# Fitting a helical minibinder to a NIPSNAP domain

A surface rich in alanine and glycine gives a binder little to grip. Such small residues leave the backbone exposed, so a partner must fit closely against them without stranding polar groups away from water. This site, on a NIPSNAP domain-containing protein from Pseudomonadota, poses that problem across two largely helical stretches, with leucines, valines and polar residues mixed in.

Target sequence: MNHYLIELYTPNAVWQALPIQERQQYLADVGAAMGGLSNLGVELLTLTEIDTAVDQSSHHRFMGIWRFPNQQARDALLTGIQASGWYDYFDHVNAAGTEGDFQQHLDALAKF

Starting 85-residue minibinder: MKKKKLSKKELEKLEKKAEELVEKMSAEIFFDVIFAYLAGGGYEGEDANSPDVKELMELLEEIEVEDILDMLAAGAKSYFRRKSR

Computed backbone of the complex, before any changes:
């Protein structure tokens, strides 16, 4: 069963206080640590800046969307993110879910 | 998934070992090995005969998934703290 993770995040003041070279090195280290995630079947669907002109847009500036073959793969990514110190540098929210069905989704909303 | 409760001392040893191993080998290899064991297939990279990689592989074969995630967390935390200095 596919699992999905949506990330929304914004660089915070701690990040912006770092010299540019340190920001670049940290991001390079993140990339090096993540190189093997494809072995777990982790798929990066997109990493992008948020289009803030969209109505009801998030207050965050960046988003990531990920797909996983199982919960264990998702938990490995989340564990790595926390341990890297990411949340010290970025104000961040997660939304996690699984494979959906359109009619079942509408029924769930109606019953809410 | 069967949970096995480790003593505080056993958990500290596991975390310390992860910190040592991520420093002794390429961080990329350390994380690749961890992810291969989380995937359930084991690690078959070119470095599998390296003493440090063998030590990591042997440890990962003896612990539960929850403990492998603890090693990932400890190794990643150590790696990123070292780089921020």
């Amino acid at each position: 069963m596919n699992h999905y993770l949506i990330e929304l995040y914004t660089p915070n003041a701690v990040w912006q206080a770092l010299p540019i070279q340190e920001r670049q090195q940290y991001l390079a280290d993140v990339g090096a640590a993540m190189g093997g995630l494809s072995n777990l079947g982790v798929e990066l669907l997109t990493l992008t800046e948020i289009d803030t002109a969209v109505d009801q847009s998030s207050h965050h500036r960046f988003m990531g969307i990920w797909r996983f073959p199982n919960q264990q793969a998702r938990d490995a990514l989340l564990t790595g993110i926390q341990a890297s110190g990411w949340y010290d540098y970025f104000d961040h929210v997660n939304a996690a879910g699984t494979e959906g069905d359109f009619q079942q989704h509408l029924d769930a909303l109606a019953k809410f | 998934m069967k949970k096995k409760k480790l003593s505080k001392k056993e958990l500290e040893k596991l975390e310390k070992k992860a910190e040592e191993l991520v420093e002794k080998m390429s961080a990329e290899i350390f994380f690749d090995v961890i992810f291969a064991y989380l995937a359930g297939g084991g690690y078959e990279g070119e470095d599998a005969n390296s003493p440090d990689v063998k030590e990591l592989m042997e440890l990962l074969e003896e612990i539960e998934v929850e403990d492998i995630l603890d090693m990932l967390a400890a190794g990643a935390k150590s790696y990123f703290r070292r780089k921020s200095r």

The binder faces the site with helices 2 and 4. Each mutant is made from, and compared with, the best design so far, called the working design. All structures and outcomes here are computed predictions about the interface, not measurements.

## Mutant 1: F80T

Binder F80, on helix 4, lies against target Y26, D29, V30, A33 and S84. With threonine in its place, predicted affinity falls sharply. No reliable binding arrangement emerges, so new contacts cannot be read. A short, polar side chain probably cannot cover the patch that the ring spans.

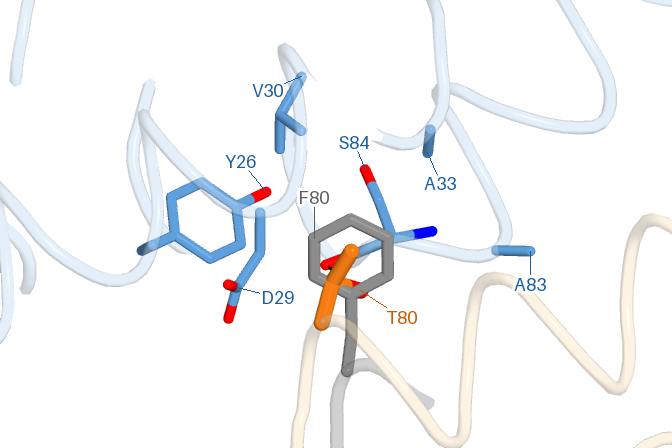
F80T beside target Y26, D29, V30 and S84, with the old side chain gray, the new one orange and target residues blue. Dashes in these pictures mark polar contacts in a single prediction; the text counts only contacts that most of the models share.

## Mutant 2: L72H/Y79N

On binder helix 4, L72 touches target A76 and T79, while Y79 rests on target D29 and hydrogen-bonds to it. The double mutant ranks far lower, and its placement is uncertain. Either mutation could be responsible, since both alter interface residues.

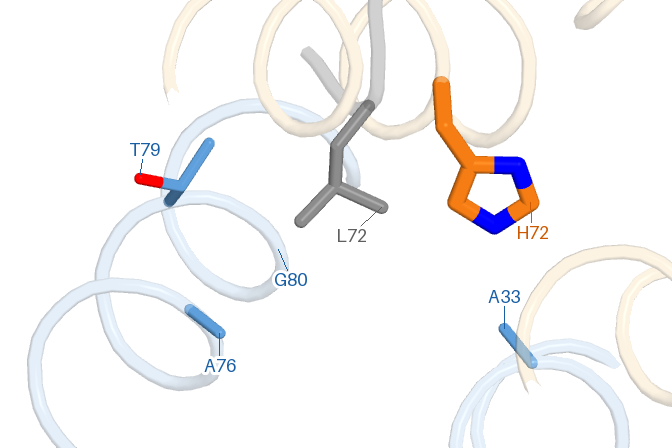
L72H, overlaid on the earlier design's pose, near target A76, T79 and G80.

## Mutant 3: D32N

D32, on binder helix 2, hydrogen-bonds to the backbone of target G36. Swapping the acid for its amide leaves predicted affinity about level, and the mutation is not kept. N32 makes the same bond, while binder E28 loses contact with target A32. In this setting the charge seems to matter little.

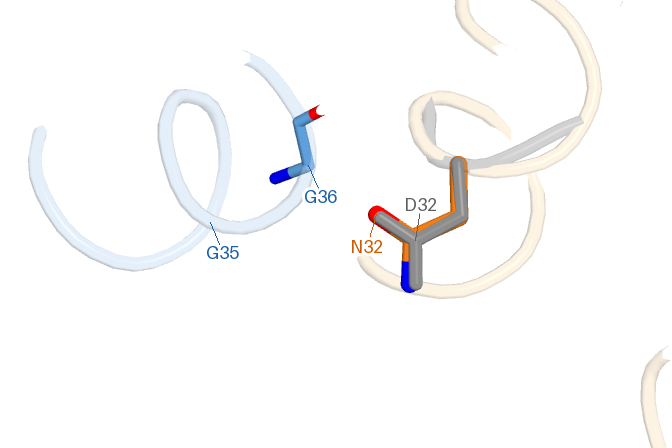
D32N next to target G35 and G36.

## Mutant 4: A73M/F80K

Binder A73, on helix 4, only grazes target T79 and A83, whereas F80 covers the patch around target Y26 and V30. The pair is predicted to destabilize the complex severely, leaving no trustworthy pose. Putting a charge on that partly nonpolar patch is a plausible cause, though A73M may contribute.

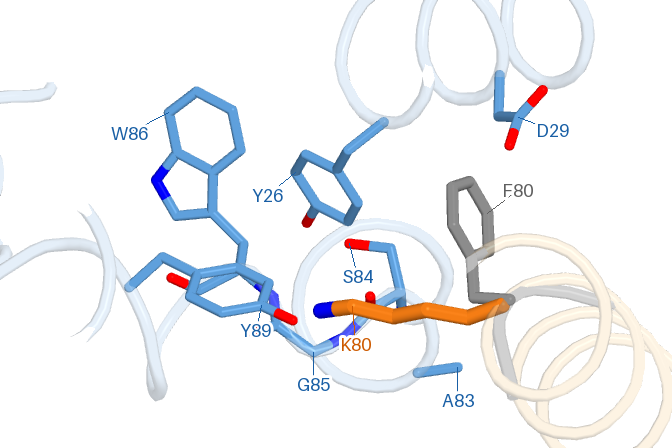
F80K, superimposed on the earlier design's pose, with target Y26, D29, S84 and W86.

## Mutant 5: D32N/F35R/L38P/Y79Q

On binder helix 2, D32 bonds to target G36, F35 lies on target G36, L37 and L40, and the L38 backbone bonds to target Q72. On helix 4, Y79 engages target D29. This mutant ranks far lower and cannot be placed with confidence. Arginine brings charge next to leucines and proline can distort a helix, but the individual effects are inseparable.

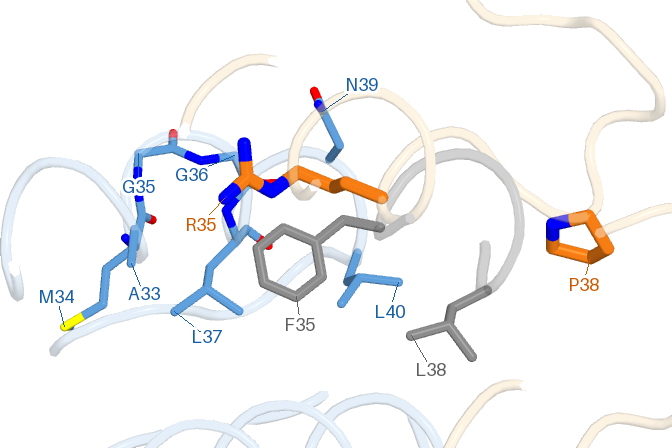
F35R and L38P, laid onto the earlier design's pose, near target G36, L37 and L40.

## Mutant 6: L72K

Binder L72 sits against target A76 and T79. Lysine here is enough to make predicted affinity fall steeply, with no dependable model of the complex. The likely cost is stripping water from a charged group where neither of those target residues offers an opposite charge.

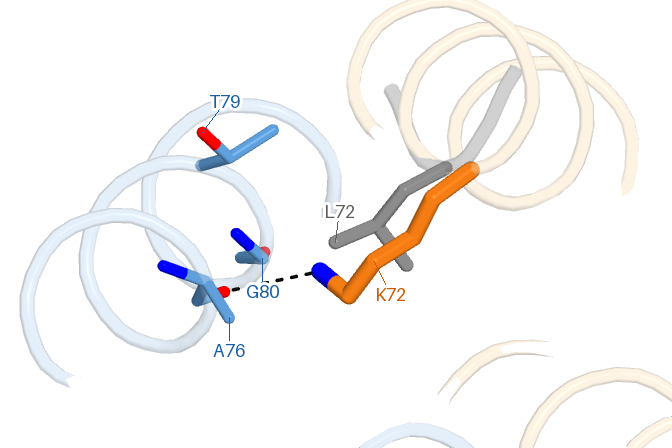
L72K facing target A76, T79 and G80.

## Mutant 7: E28R/F35E/K77A/F80L

From binder helix 2, E28 touches target A32 and F35 meets target G36, L37 and L40. From helix 4, K77 brushes target A83 and F80 covers the target's Y26 patch. Together the mutations rank far lower, and the binding geometry is unresolved. Losing both aromatic rings may remove too much nonpolar contact.

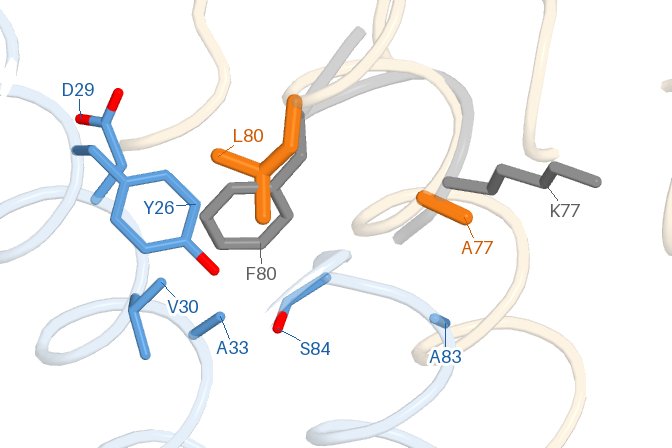
F80L and K77A with target Y26, V30, A83 and S84.

## Mutant 8: F80L

Here leucine alone replaces binder F80, the ring against target Y26, D29, V30, A33 and S84. The change is predicted to destabilize the complex greatly, and no convincing pose remains. Since leucine is also hydrophobic, the position appears to need the ring's size or flat shape. This mutation would suffice to explain mutant 7.

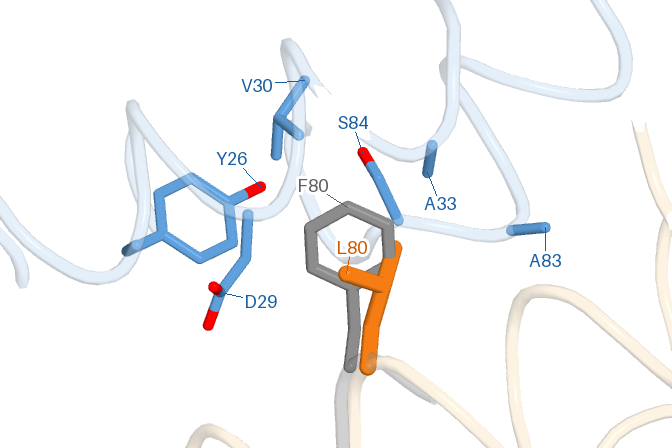
F80L among target Y26, D29, V30, A33 and S84.

## Mutant 9: L72Q

Glutamine takes the place of binder L72, the neighbor of target A76 and T79. Predicted affinity rises, and this becomes the working design. Binder Q72 keeps both contacts and adds a hydrogen bond to the backbone of target A76, while binder L38 gains contact with target L40. A neutral amide can probably use the accessible backbone without the burial cost of lysine's charge.

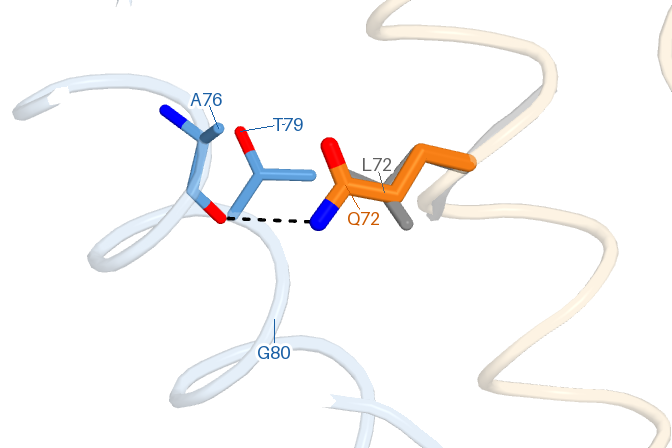
L72Q alongside target A76, T79 and G80.

## Mutant 10: F31V/D32T/F35L/F80L

On binder helix 2, F31 touches target A33, D32 now only skims target G36 and N39, and F35 meets target G36, L37 and L40. Binder F80 occupies its usual patch. The mutant ranks far below the working design, with no credible placement. Because F80L is damaging alone, little can be learned about the other three.

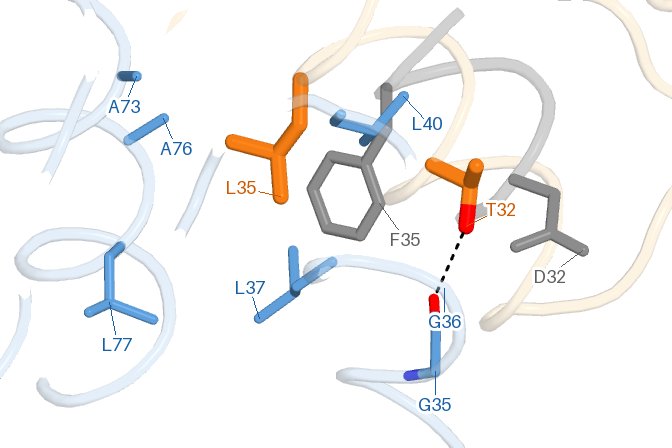
F35L and D32T near target G35, G36, L37 and L40.

## Mutant 11: E28F/F35V

Binder E28 rests on target A32, and F35 on target G36, L37 and L40. Predicted affinity falls a long way, and the new contacts cannot be assigned. Valine may be too short to reach the leucines, and it suits helices poorly, but the bulky F28 could also interfere.

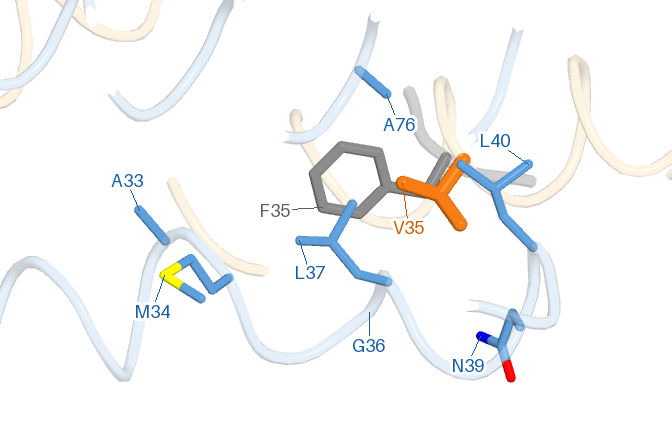
F35V beside target G36, L37 and L40.

## Mutant 12: A48E/M57E/V65T/Q72L

Binder A48, in a loop, and M57, on helix 3, have no lasting target contact. V65 on helix 4 touches target Q72, and the binder's own Q72 bonds to target A76. The combination ranks lower. T65 retains its contact, but restoring leucine removes the backbone bond, and binder L38 parts from target L40. This looks like mutant 9 undone, although the other mutations may share the cost.

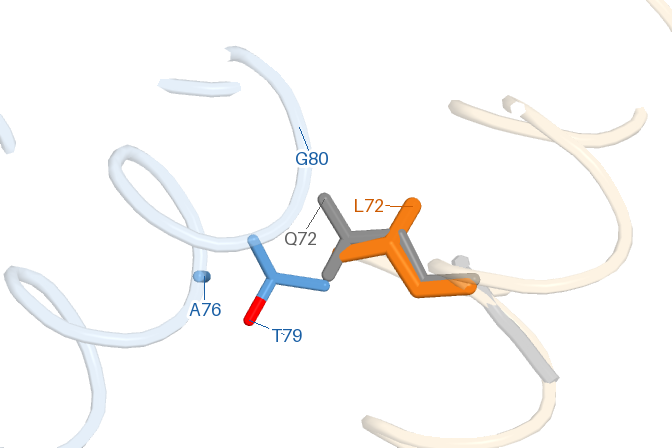
Q72L opposite target A76, T79 and G80.

## Mutant 13: A27I/F31M/F35L/F80M

Binder A27, on helix 2, scarcely reaches target A32. Binder F31, F35 and F80 lie on target A33, the L37/L40 pair and the Y26 patch, respectively. Replacing all four is predicted to destabilize the complex heavily, and the pose becomes doubtful. Every replacement is nonpolar, which again suggests that hydrophobicity cannot substitute for fit.

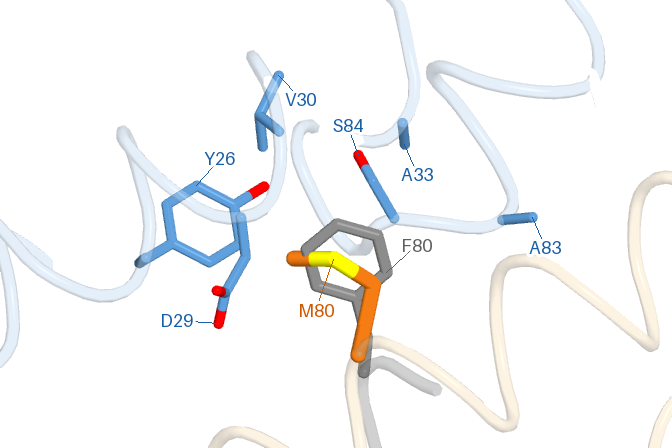
F80M with target Y26, D29, V30 and S84.

## Mutant 14: S26D/D32N/F35M/G41V

Binder loop residues S26 and G41 make no steady contact. D32 skims target G36 and N39, and F35 lies on target G36, L37 and L40. This mutant ranks higher, and all four mutations enter the working design.

M35 keeps target L37 and L40 and extends to V42, A73 and A76, perhaps because its flexible chain fits between the two target stretches. N32 bonds to the backbone of target G35, and both N32 and V41 touch target L40. D26 remains out of contact.

Elsewhere, binder E28 moves from target A32 to G35. Binder L38 trades target L40 for packing on target Q72 and a backbone bond to N70, and binder Q72 loses target T79. No single mutation can be credited with this rearrangement.

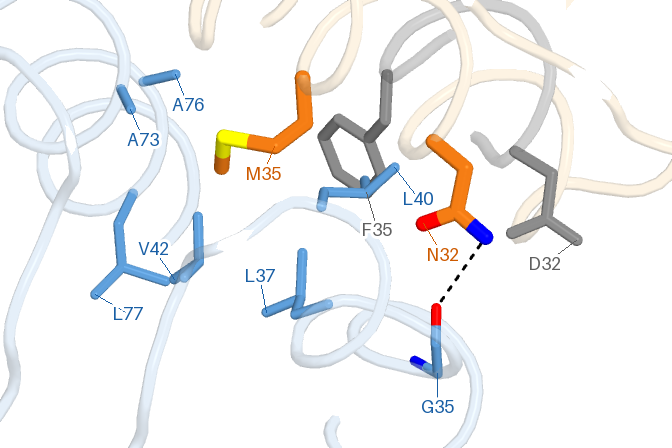
F35M and D32N with target G35, L37, L40, V42, A73 and A76.

## Mutant 15: N32D/V41G

Binder N32 bonds to target G35 and, like V41, touches target L40. When both revert, predicted affinity falls sharply. D32 merely grazes target G35 and G36, G41 makes no steady contact, and binder M35 slips from target V42 and A73 toward G36. One or both of N32 and V41 therefore seem to help seat the methionine. D32N is neutral in mutant 3, so any benefit from it would depend on context.

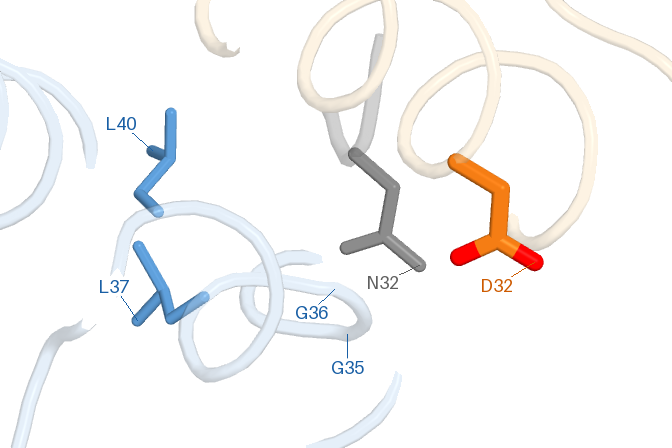
N32D near target G35, G36 and L40.

## Mutant 16: L60I

L60, on binder helix 3, has no persistent contact with the target. The ranking is essentially unchanged, and the working design keeps leucine. Isoleucine makes no steady contact either, as expected for a conservative swap outside the interface.

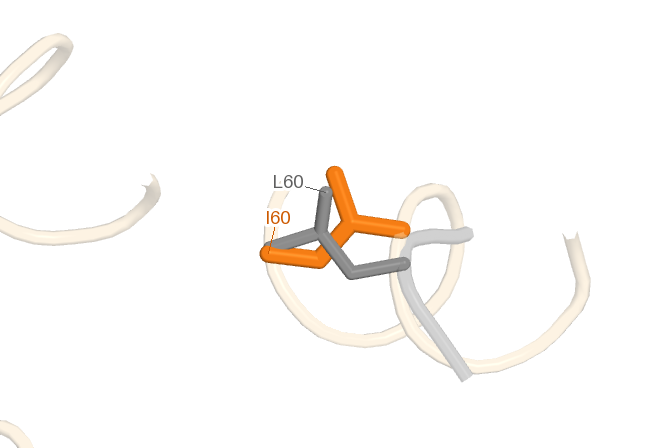
L60I, with no target residue near enough to draw.

## Mutant 17: E15K/A76I

Binder E15, on helix 1, lies outside the interface, and binder A76, on helix 4, just brushes target A83. The pair is predicted to stabilize the complex, and both are carried forward. I76 now packs against target A83, binder A27 gains target A33, and binder F31 shifts from target A33 to L37 and A76. The larger side chain probably fills a gap. K15 makes no steady contact, though an indirect contribution cannot be excluded.

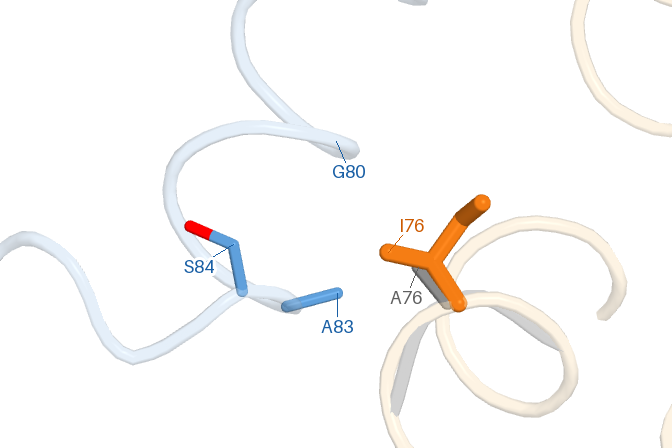
A76I beside target G80, A83 and S84.

## Mutant 18: V65Y/F80D

Binder V65 touches target Q72, and F80 lies on target Y26, D29, V30 and S84. The result ranks far lower. Y65 adds a hydrogen bond to target D75, but D80 only grazes target A83 and S84, and the helix 2 contacts shift. Losing the ring and placing an acid near target D29 likely outweigh the new bond.

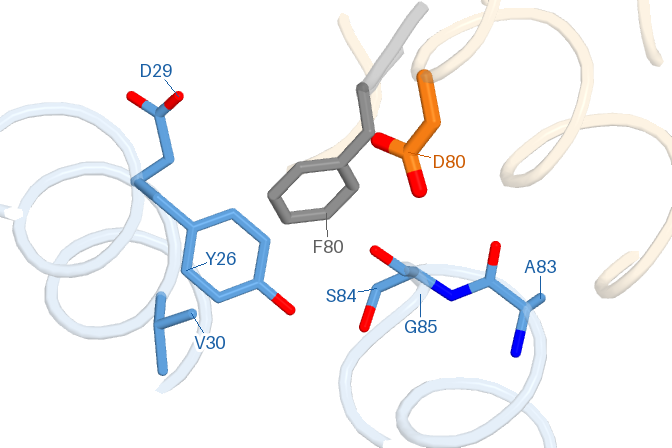
F80D with target Y26, D29, V30, A83 and S84.

## Mutant 19: E28R

Binder E28 now rests on target A33 and G35. Reversing its charge leaves predicted affinity about the same, so glutamate stays. R28 touches the same residues, although binder A27 loses target A33. The contact probably relies on the aliphatic stem that both side chains share.

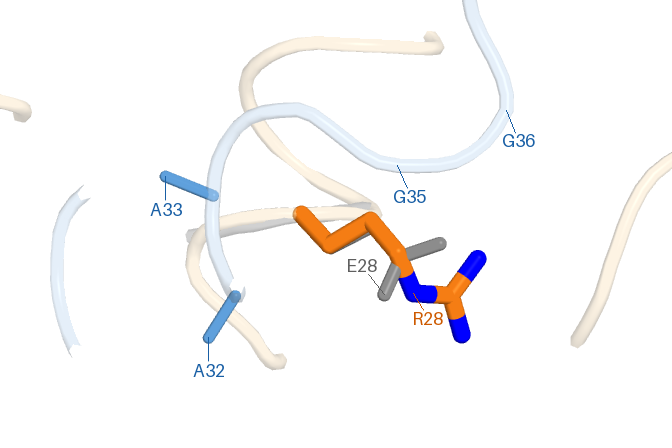
E28R next to target A32, A33, G35 and G36.

## The resulting design

The best design is mutant 17, which carries E15K/S26D/D32N/F35M/G41V/L72Q/A76I. It ranks far higher than the start, and its interface is predicted with confidence.

Final sequence: MKKKKLSKKELEKLKKKAEELVEKMDAEIFFNVIMAYLAGVGYEGEDANSPDVKELMELLEEIEVEDILDMQAAGIKSYFRRKSR

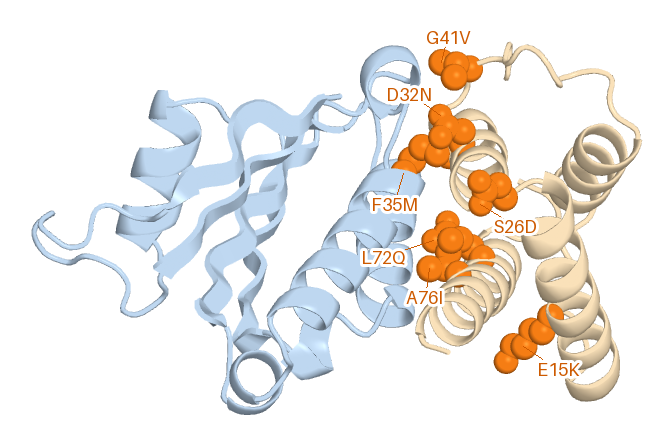
The final complex, with the target pale blue, the binder pale orange and side chains that differ from the start as orange spheres.

## What this target wants from a binder

On binder helix 4, the predictions favor phenylalanine at 80 against target Y26, D29, V30 and S84, and glutamine at 72 bonding to the backbone of target A76. Isoleucine at 76, over target A83, probably helps. Binder Y79 bonds to target D29, but is never changed alone.

On binder helix 2 and the following loop, they favor a combination: flexible, nonpolar M35 reaching among target L37, L40, V42 and A73, neutral N32 bonding to the backbone of target G35, and V41 against target L40. Binder F31 adds nonpolar contact nearby, while position 28 accepts glutamate or arginine.

The predictions argue against replacing binder F80, even with leucine, putting lysine at 72, or removing N32 and V41 together. Charged or branched residues at 35 and proline at 38 are also suspect, though they appear only alongside other mutations. Overall, the models prefer closely fitted nonpolar side chains, with neutral amides where the target's backbone is within reach.